# Mutating a Helical Minibinder on an Archaeal Cofactor-Biosynthesis Domain

The target is a dinitrogenase iron-molybdenum cofactor biosynthesis domain-containing protein from Archaea, possibly shown here as only one domain of the full protein. The binder is a 79-residue minibinder.

Target sequence: MIIGIPTDDGVTVSEHFGRSKNFIIVDIENGKQLFRKVEDNPHNKELDDRAGHGRVLKLLTDNKVKKVICYNLNARMEDNLASLKISIKRIELGSKIDEILREEIASTA

Starting binder sequence: SIIRRLRRIISEMKEELFEQLDSANQQKRAVAEAAAAGASGNGASAAELIAIFKHQISRIPFQLKHLDEMEKLLDELEQ

This is the structural model for those sequences.
Amino acid sequence: MIIGIPTDDGVTVSEHFGRSKNFIIVDIENGKQLFRKVEDNPHNKELDDRAGHGRVLKLLTDNKVKKVICYNLNARMEDNLASLKISIKRIELGSKIDEILREEIASTA
Amino acid sequence: SIIRRLRRIISEMKEELFEQLDSANQQKRAVAEAAAAGASGNGASAAELIAIFKHQISRIPFQLKHLDEMEKLLDELEQ
Repeated sequence: MIIGIPTDDGVTVSEHFGRSKNFIIVDIENGKQLFRKVEDNPHNKELDDRAGHGRVLKLLTDNKVKKVICYNLNARMEDNLASLKISIKRIELGSKIDEILREEIASTA
Repeated sequence: SIIRRLRRIISEMKEELFEQLDSANQQKRAVAEAAAAGASGNGASAAELIAIFKHQISRIPFQLKHLDEMEKLLDELEQ
């Protein structure tokens, strides 16, 4: 399962989903992390929210993301992710990404 | 090349579909919120508009699937 996580510092989950600096994309299968990479958030180059939202959705779907783990996102993006069958897990602000991933790996073991 | 140009067209079509999805979800939510605030007089008309937006939204994944298949065919051509 491929998971997307918004981050500004590469260590903690960002306060914002749509305008985070980056997305960490991680593939977790059968208790193993198969890859982890960092993608720039394409929304950062767009002033128009529609174009920015569209580019984020394209990034996630191009990477086959099926689950997002984030602190907060606006209702429209929540609806967009649901329409694309991408699940959302809400987590506390400032949560450590390595801890989140350890829990996800354990749950797929 | 023709393959590179086709990949660009597919990418642009995907971006348009994602923008359409975002807009349709926004409009559906706006209609639902207006109906909740406006009471009974707007209910039937709101339901019809929401159904139209739900239908538009439901078609987008199928269109995206077709574009993904086109990209796969282009990948095969480059092998």

The chemical problem is a mixed surface. The target's helices present bases (Arg50, Arg55, Lys58, Arg76), acids (Asp49, Asp62, Asp79) and small greasy patches around Leu57 and Leu84. A binder must bury the greasy parts while giving each charge a suitable partner.

The starting binder does this with its first helix. Its Phe18 sits among target Gly54, Leu57, Lys58, Thr61 and Leu84, and its Leu21 lies against Asn80, Ser83 and Leu84. Around them, binder Lys14 pairs with Asp62, Asp22 with Arg76, and Arg29 with Asp79.

Everything below is computed, structures and outcomes alike; no assay was run. Each step is compared with the reference, the best design so far, which is replaced only by a variant predicted to be better.

## Step 1: Leu21Lys + Asn25Ser + Arg29Phe

Leu21Lys + Asn25Ser + Arg29Phe probably impaired binding, by a large margin, so the starting design remained the reference. There, Leu21 covered target Asn80, Ser83 and Leu84, Asn25 hydrogen-bonded to Asn80 and Ser83, and Arg29 paired with Asp79. The variant had no reliably predicted placement, so its new contacts are unknown. A likely factor is the charge that lysine brought to a greasy spot.

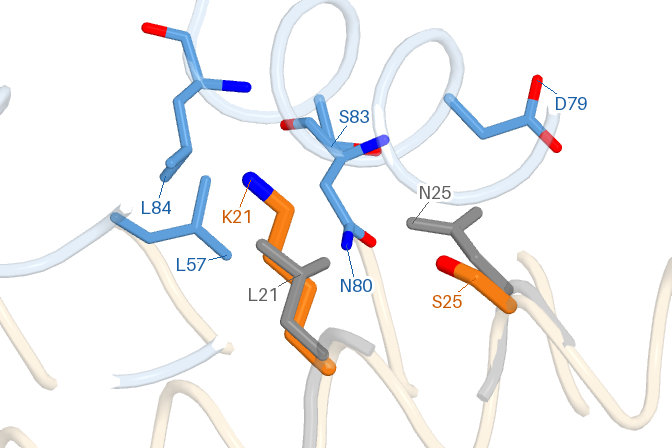
Leu21Lys and Asn25Ser near target Leu57, Asp79, Asn80, Ser83 and Leu84, with old side chains gray, new ones orange and target residues blue, the variant laid onto the earlier pose. The close-ups each come from a single predicted structure, whose polar contacts are dashed; only those that persist from model to model count as bonds in the text.

## Step 2: Ile10Val + Glu15Leu + Ile57Val

The Ile10Val + Glu15Leu + Ile57Val variant showed better predicted binding and became the new reference. Glu15 had rested only on target Lys58; Leu15 reached Gly54 and Arg55 as well. Residue 10 had no steady contact before or after, and residue 57, on the second helix, only grazed Ser83. The wider greasy contact at 15 may have helped, although the three mutations were not separated and a few neighboring contacts were lost.

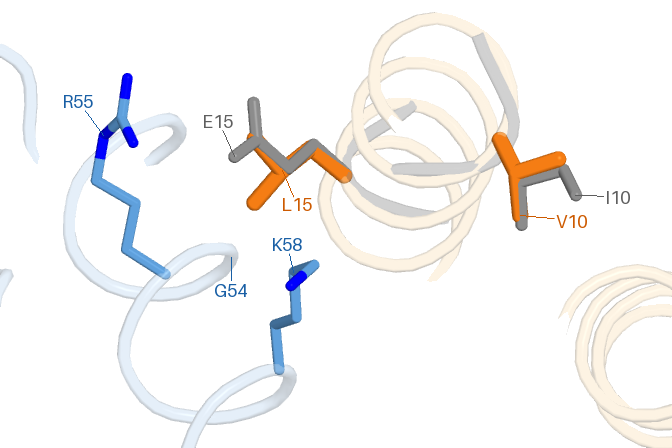
Glu15Leu and Ile10Val, with target Gly54, Arg55 and Lys58.

## Step 3: Ser11Val + Asp22His + Gln26Trp + Arg29Tyr

The Ser11Val + Asp22His + Gln26Trp + Arg29Tyr form of the binder was predicted to grip the target much less tightly, and the reference stood. Asp22 had paired with target Arg76 and hydrogen-bonded to His53 and Asn80, while Arg29 had paired with Asp79. No dependable pose was predicted for the variant. Losing the two charged partners is a plausible cause, since neither histidine nor tyrosine replaces them well.

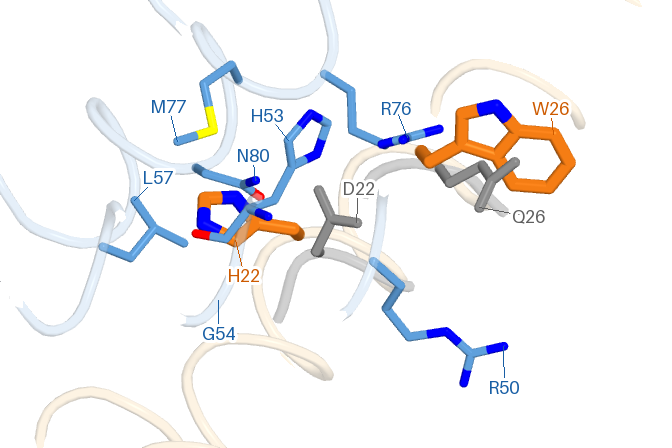
Asp22His and Gln26Trp near target Arg50, His53, Gly54, Leu57, Arg76, Met77 and Asn80, laid onto the earlier pose.

## Step 4: Ser11Asp + Leu15Glu + Gln26Arg

Ser11Asp + Leu15Glu + Gln26Arg probably impaired binding, so the reference was kept. Asp11 gained a salt bridge with target Lys58, but Glu15 kept only Lys58 and gave up Gly54 and Arg55. Arg26 still lay against Arg76, now with like charges close together there and at Arg50. That repulsion may have contributed.

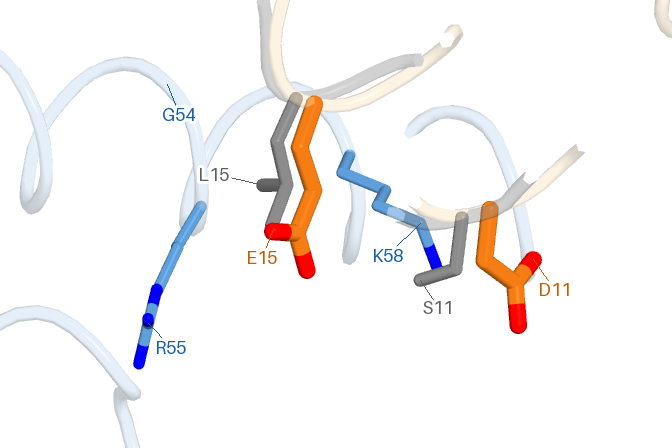
Leu15Glu and Ser11Asp, with target Gly54, Arg55 and Lys58.

## Step 5: Leu15His + Glu19Met + Leu21Phe

The Leu15His + Glu19Met + Leu21Phe variant showed much poorer predicted binding and was set aside. His15 hydrogen-bonded to Arg55 and to the backbone of Ala51 and Arg55, but left Lys58. Met19 kept Glu19's contacts with Arg50 and Ala51; Phe21 kept Ser83 and Leu84 but lost Asn80. Several contacts were even gained nearby, so the contacts do not explain so large a drop.

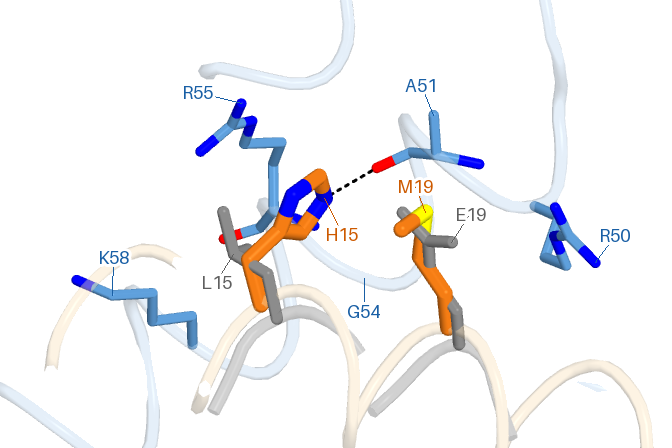
Leu15His and Glu19Met, with target Arg50, Ala51, Gly54, Arg55 and Lys58.

## Step 6: Leu15Gln + Gln26Arg + Arg29Gln

The Leu15Gln + Gln26Arg + Arg29Gln form of the binder was predicted to grip the target far less tightly, leaving the reference unchanged. In the reference, Leu15 covered target Gly54, Arg55 and Lys58, Gln26 lay on Arg76, and Arg29 paired with Asp79. The variant's pose was too uncertain to read. Neutral glutamine cannot form Arg29's salt bridge, which may be part of the reason.

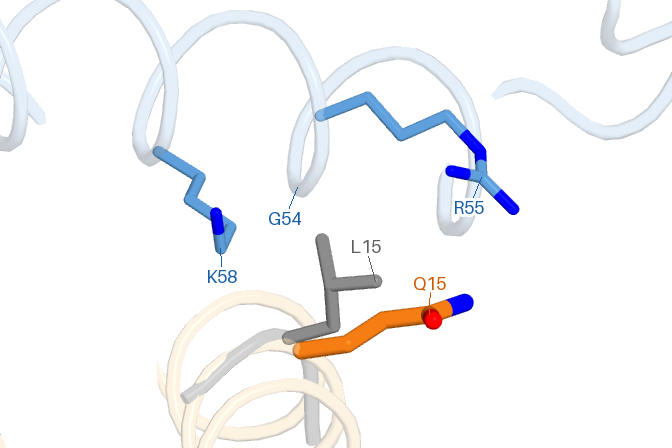
Leu15Gln near target Gly54, Arg55 and Lys58, laid onto the earlier pose.

## Step 7: Arg4Glu + Glu19Lys + Gln20Asp + Pro61Val

Arg4Glu + Glu19Lys + Gln20Asp + Pro61Val was predicted to bind better, and this variant became the reference. Asp20 formed a salt bridge with target Arg50, where Gln20 had made no steady contact. Lys19 still covered Arg50 and Ala51, and its backbone hydrogen-bonded to Arg50. Val61, on the second helix, settled against Ser83; residue 4 touched nothing steadily. The new charge pair at 20 is a reasonable partial explanation, but the mutations came together.

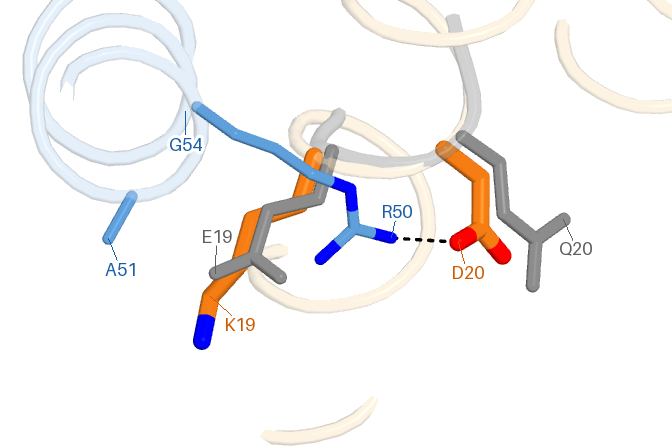
Glu19Lys and Gln20Asp, with target Arg50, Ala51 and Gly54.

## Step 8: Lys14Ser + Leu21Phe + Gln26Glu + Leu64Met

The Lys14Ser + Leu21Phe + Gln26Glu + Leu64Met variant showed much poorer predicted binding, so the reference stayed. Ser14 lost the salt bridge with target Asp62. Phe21 kept Ser83 and Leu84 and added Asn80, while Glu26 paired with Arg50 and Arg76. Met64, like the leucine before it, only brushed Leu84. Hydrogen bonds from Lys19, Ser23 and Asn25 also disappeared; those losses and Lys14's missing charge may have outweighed the gains.

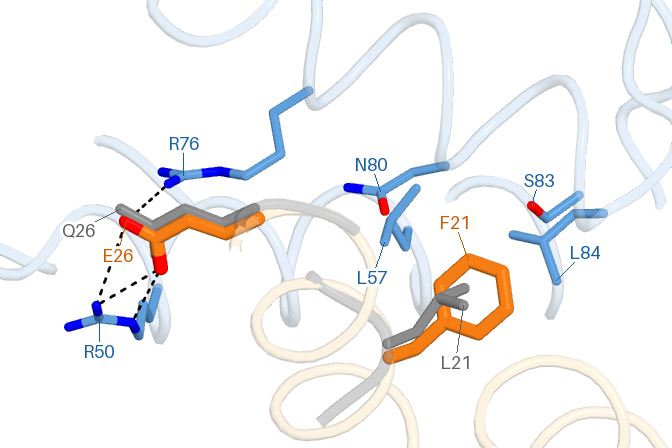
Leu21Phe and Gln26Glu, with target Arg50, Leu57, Arg76, Asn80, Ser83 and Leu84.

## Step 9: Arg8Gly + Gln26His + Glu33Asp

The Arg8Gly + Gln26His + Glu33Asp form of the binder was predicted to grip the target about as tightly, and the reference was retained. His26 kept both the hydrogen bond to target Arg76 and the contact with it. Residues 8 and 33 had no steady target contact before or after. The preserved polar contact probably accounts for the small effect.

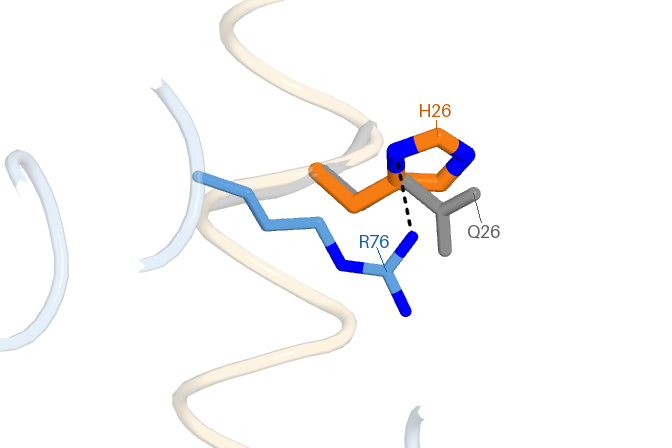
Gln26His, with target Arg76.

## Step 10: Gln26His + Ala32Gln + Lys72Asp

Gln26His + Ala32Gln + Lys72Asp probably made little difference to binding, and the reference did not change. His26 again reproduced glutamine's hydrogen bond and contact with target Arg76. Residues 32 and 72 had no steady target contact, which fits the flat result even though Lys72Asp reversed a charge.

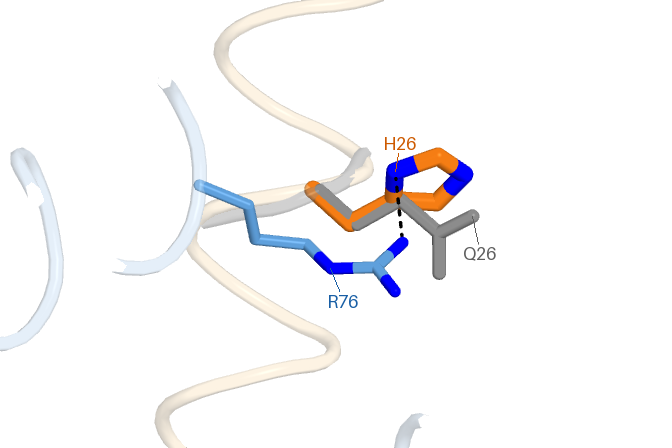
Gln26His in the Step 10 variant, with target Arg76.

## Step 11: Leu15Ile + Ser23Gly + Gln26Thr

The Leu15Ile + Ser23Gly + Gln26Thr variant showed much poorer predicted binding and was not adopted. Ile15 moved from target Gly54 and Arg55 to Lys58. Gly23 lost serine's hydrogen bond to Arg50, and Thr26 lost glutamine's to Arg76. Isoleucine is as greasy as leucine, so shape may matter at 15, but the polar losses could equally be responsible.

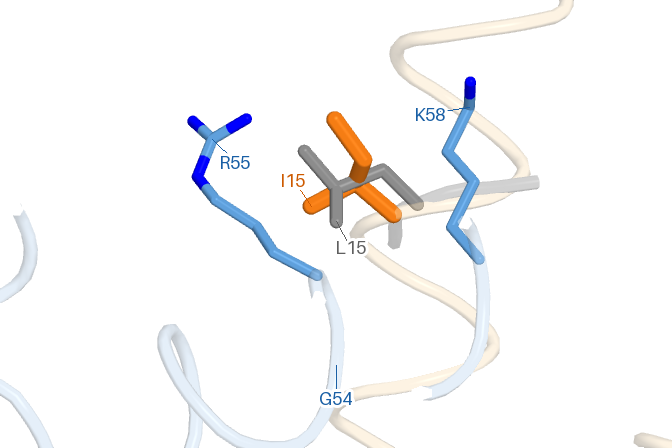
Leu15Ile, with target Gly54, Arg55 and Lys58.

## Step 12: Ser11Glu + Asp20Glu + Asp22Glu + Arg29Tyr

The Ser11Glu + Asp20Glu + Asp22Glu + Arg29Tyr form of the binder was predicted to grip the target much less tightly; the reference held. Glu22 kept its salt bridge with target Arg76 but lost the hydrogen bond to Asn80. Glu20 lost its pairing with Arg50, and Tyr29 lost Ala75 and Asp79. Glu11 touched Lys58 without serine's hydrogen bond. Glutamate's extra length may be a poor fit at 20 and 22, despite its identical charge.

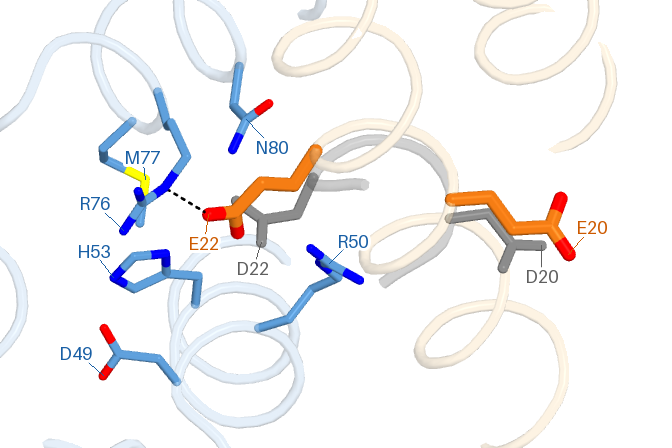
Asp22Glu and Asp20Glu, with target Asp49, Arg50, His53, Arg76, Met77 and Asn80.

## Step 13: Leu15Tyr + Lys19Leu + Arg29His + Leu64Ala

Leu15Tyr + Lys19Leu + Arg29His + Leu64Ala probably impaired binding, and the reference remained. Tyr15 kept target Gly54 and Arg55 and hydrogen-bonded to the backbone of Ala51. Leu19 lost Ala51, and His29 exchanged a salt bridge with Asp79 for a hydrogen bond. Ala64 lost a marginal contact. Phe18 also left Gly54, and Asn25 lost its bond to Ser83. The weaker partner for Asp79 is one possible cause.

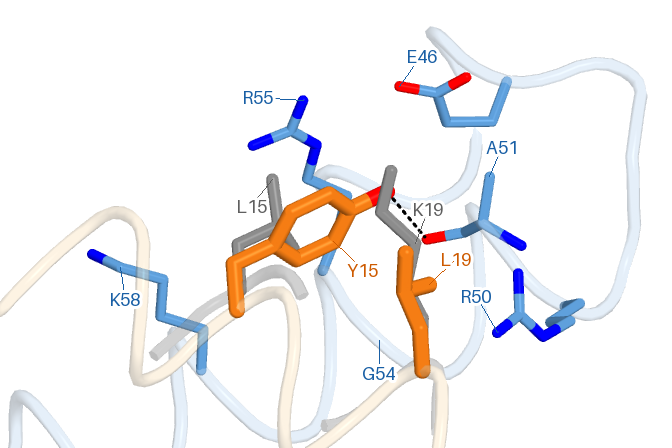
Leu15Tyr and Lys19Leu, with target Glu46, Arg50, Ala51, Gly54, Arg55 and Lys58.

## Step 14: Phe18Tyr + Gln26Tyr + Val61Ile

The Phe18Tyr + Gln26Tyr + Val61Ile variant showed essentially unchanged predicted binding, so the reference was kept. Tyr18 held all of phenylalanine's contacts and added a hydrogen bond to target Thr61. Tyr26 still covered Arg76 but lost the hydrogen bond, while Ile61 added Leu84 to Ser83. Small gains and losses may have balanced.

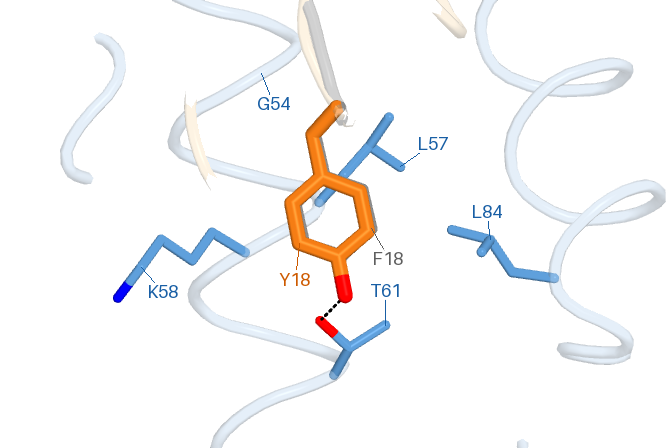
Phe18Tyr, with target Gly54, Leu57, Lys58, Thr61 and Leu84.

## Step 15: Gln27Ala + Phe53Tyr + Phe62Ala + Asp75Arg

The Gln27Ala + Phe53Tyr + Phe62Ala + Asp75Arg form of the binder was predicted to grip the target about as tightly, and the reference stood. None of the four original residues had a steady target contact. Arg75 came near target Lys64, a like charge, without a noticeable predicted cost. The lack of contacts to lose probably explains the result.

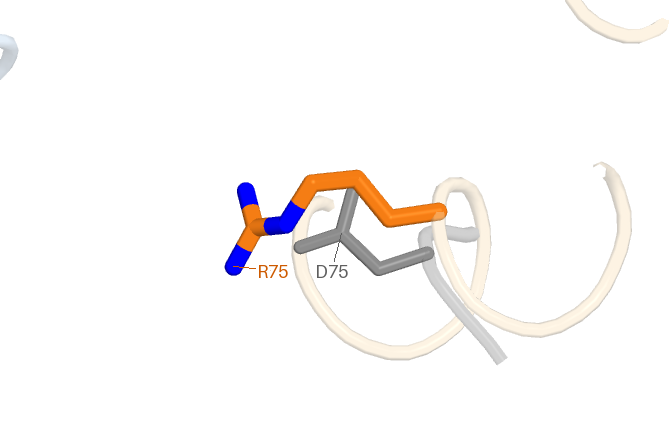
Asp75Arg on the binder's second helix, with no target residue close enough to be drawn.

## Step 16: Lys14Asn + Glu16Gln + Leu21Ile + Gln26Lys

Lys14Asn + Glu16Gln + Leu21Ile + Gln26Lys probably impaired binding severely, so the reference was unchanged. Asn14 swapped the salt bridge with target Asp62 for a hydrogen bond to Lys58. Ile21 lost Ser83 and Leu84, touching Asn80 instead, and Gln16 lost a faint contact with Arg50. Lys26 placed a positive charge beside Arg76, a likely contributor among several.

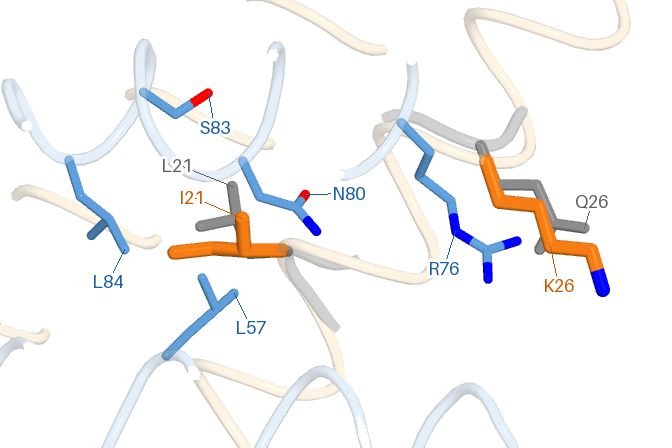
Leu21Ile and Gln26Lys, with target Leu57, Arg76, Asn80, Ser83 and Leu84.

## Step 17: Lys14Gly + Leu15Val + Ser23Tyr + Arg29Ala

The Lys14Gly + Leu15Val + Ser23Tyr + Arg29Ala variant showed much poorer predicted binding and was dropped. Gly14 and Ala29 abandoned the salt bridges with target Asp62 and Asp79. Val15 kept Arg55 but traded Gly54 for Lys58, and Tyr23 touched Arg50 without serine's hydrogen bond. Losing two charge pairs at once is a plausible main cause.

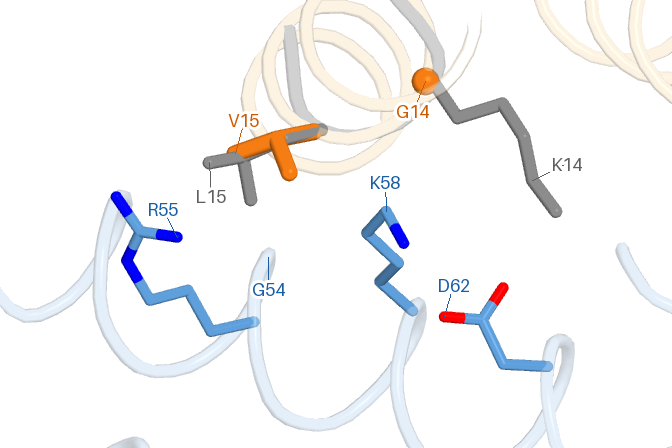
Leu15Val and Lys14Gly, with target Gly54, Arg55, Lys58 and Asp62.

## Step 18: Leu15Glu + Lys19Glu + Asp20Glu + Val57Ile

The Leu15Glu + Lys19Glu + Asp20Glu + Val57Ile form of the binder was predicted to grip the target less tightly, and the reference was kept. Glu15 paired with target Arg55 and Glu19 with Arg50, but Glu20 lost its own pairing with Arg50, and Ser23 lost its hydrogen bond there. Ile57 still only grazed Ser83. The new salt bridges apparently did not make up for what was lost, including leucine's contact with Gly54.

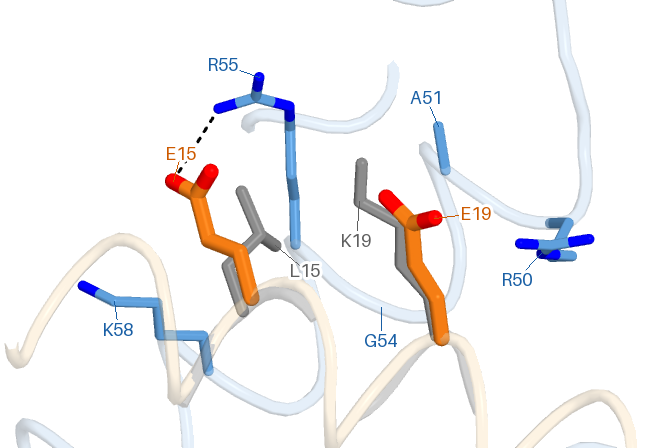
Lys19Glu and Leu15Glu, with target Arg50, Ala51, Gly54, Arg55 and Lys58.

## The final design

The best design was the one from Step 7, predicted to bind much more strongly than the start. It carries Arg4Glu, Ile10Val, Glu15Leu, Glu19Lys, Gln20Asp, Ile57Val and Pro61Val.

Final binder sequence: SIIERLRRIVSEMKLELFKDLDSANQQKRAVAEAAAAGASGNGASAAELIAIFKHQVSRIVFQLKHLDEMEKLLDELEQ

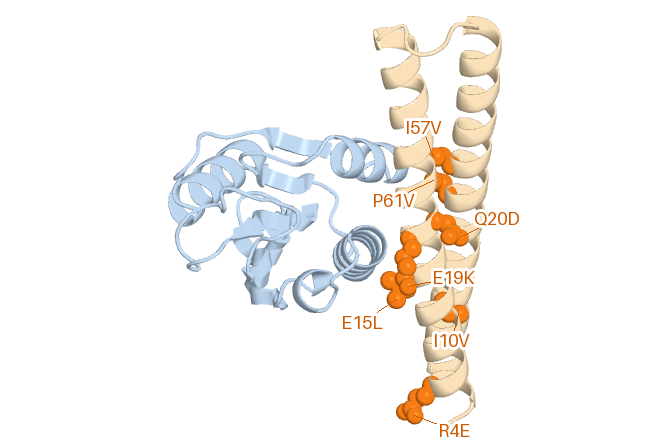
The whole final complex, with the target pale blue, the binder pale orange and the side chains that differ from the start shown as orange spheres.

## What this target wants from a binder

The predictions favor one helix with a greasy center and well-placed charges around it. At the center, position 18 wants a large aromatic ring, and tyrosine seemed as acceptable as phenylalanine. Positions 15 and 21 favor leucine: every variant replacing either in the improved references was predicted to fare worse, even with other greasy side chains, though always alongside other mutations.

Around that center, the predictions favor Lys14 facing target Asp62, Arg29 facing Asp79, and Asp22 facing Arg76 and His53. Asp20 suits Arg50, and glutamate lost that contact both times. Small, polar Ser23 also serves Arg50. Position 26, beside Arg76, tolerated histidine and tyrosine, whereas variants with arginine or lysine there did worse. Glutamate did too, despite its opposite charge, so charge alone is no guide.

The patterns to avoid are positive charge beside Arg76, loss of the salt bridges to Asp62 and Asp79, and trading Leu15 for a new polar contact. Changes at positions without steady target contacts mattered little when little else changed. Because mutations were always grouped, these are leanings to test one at a time, not settled rules.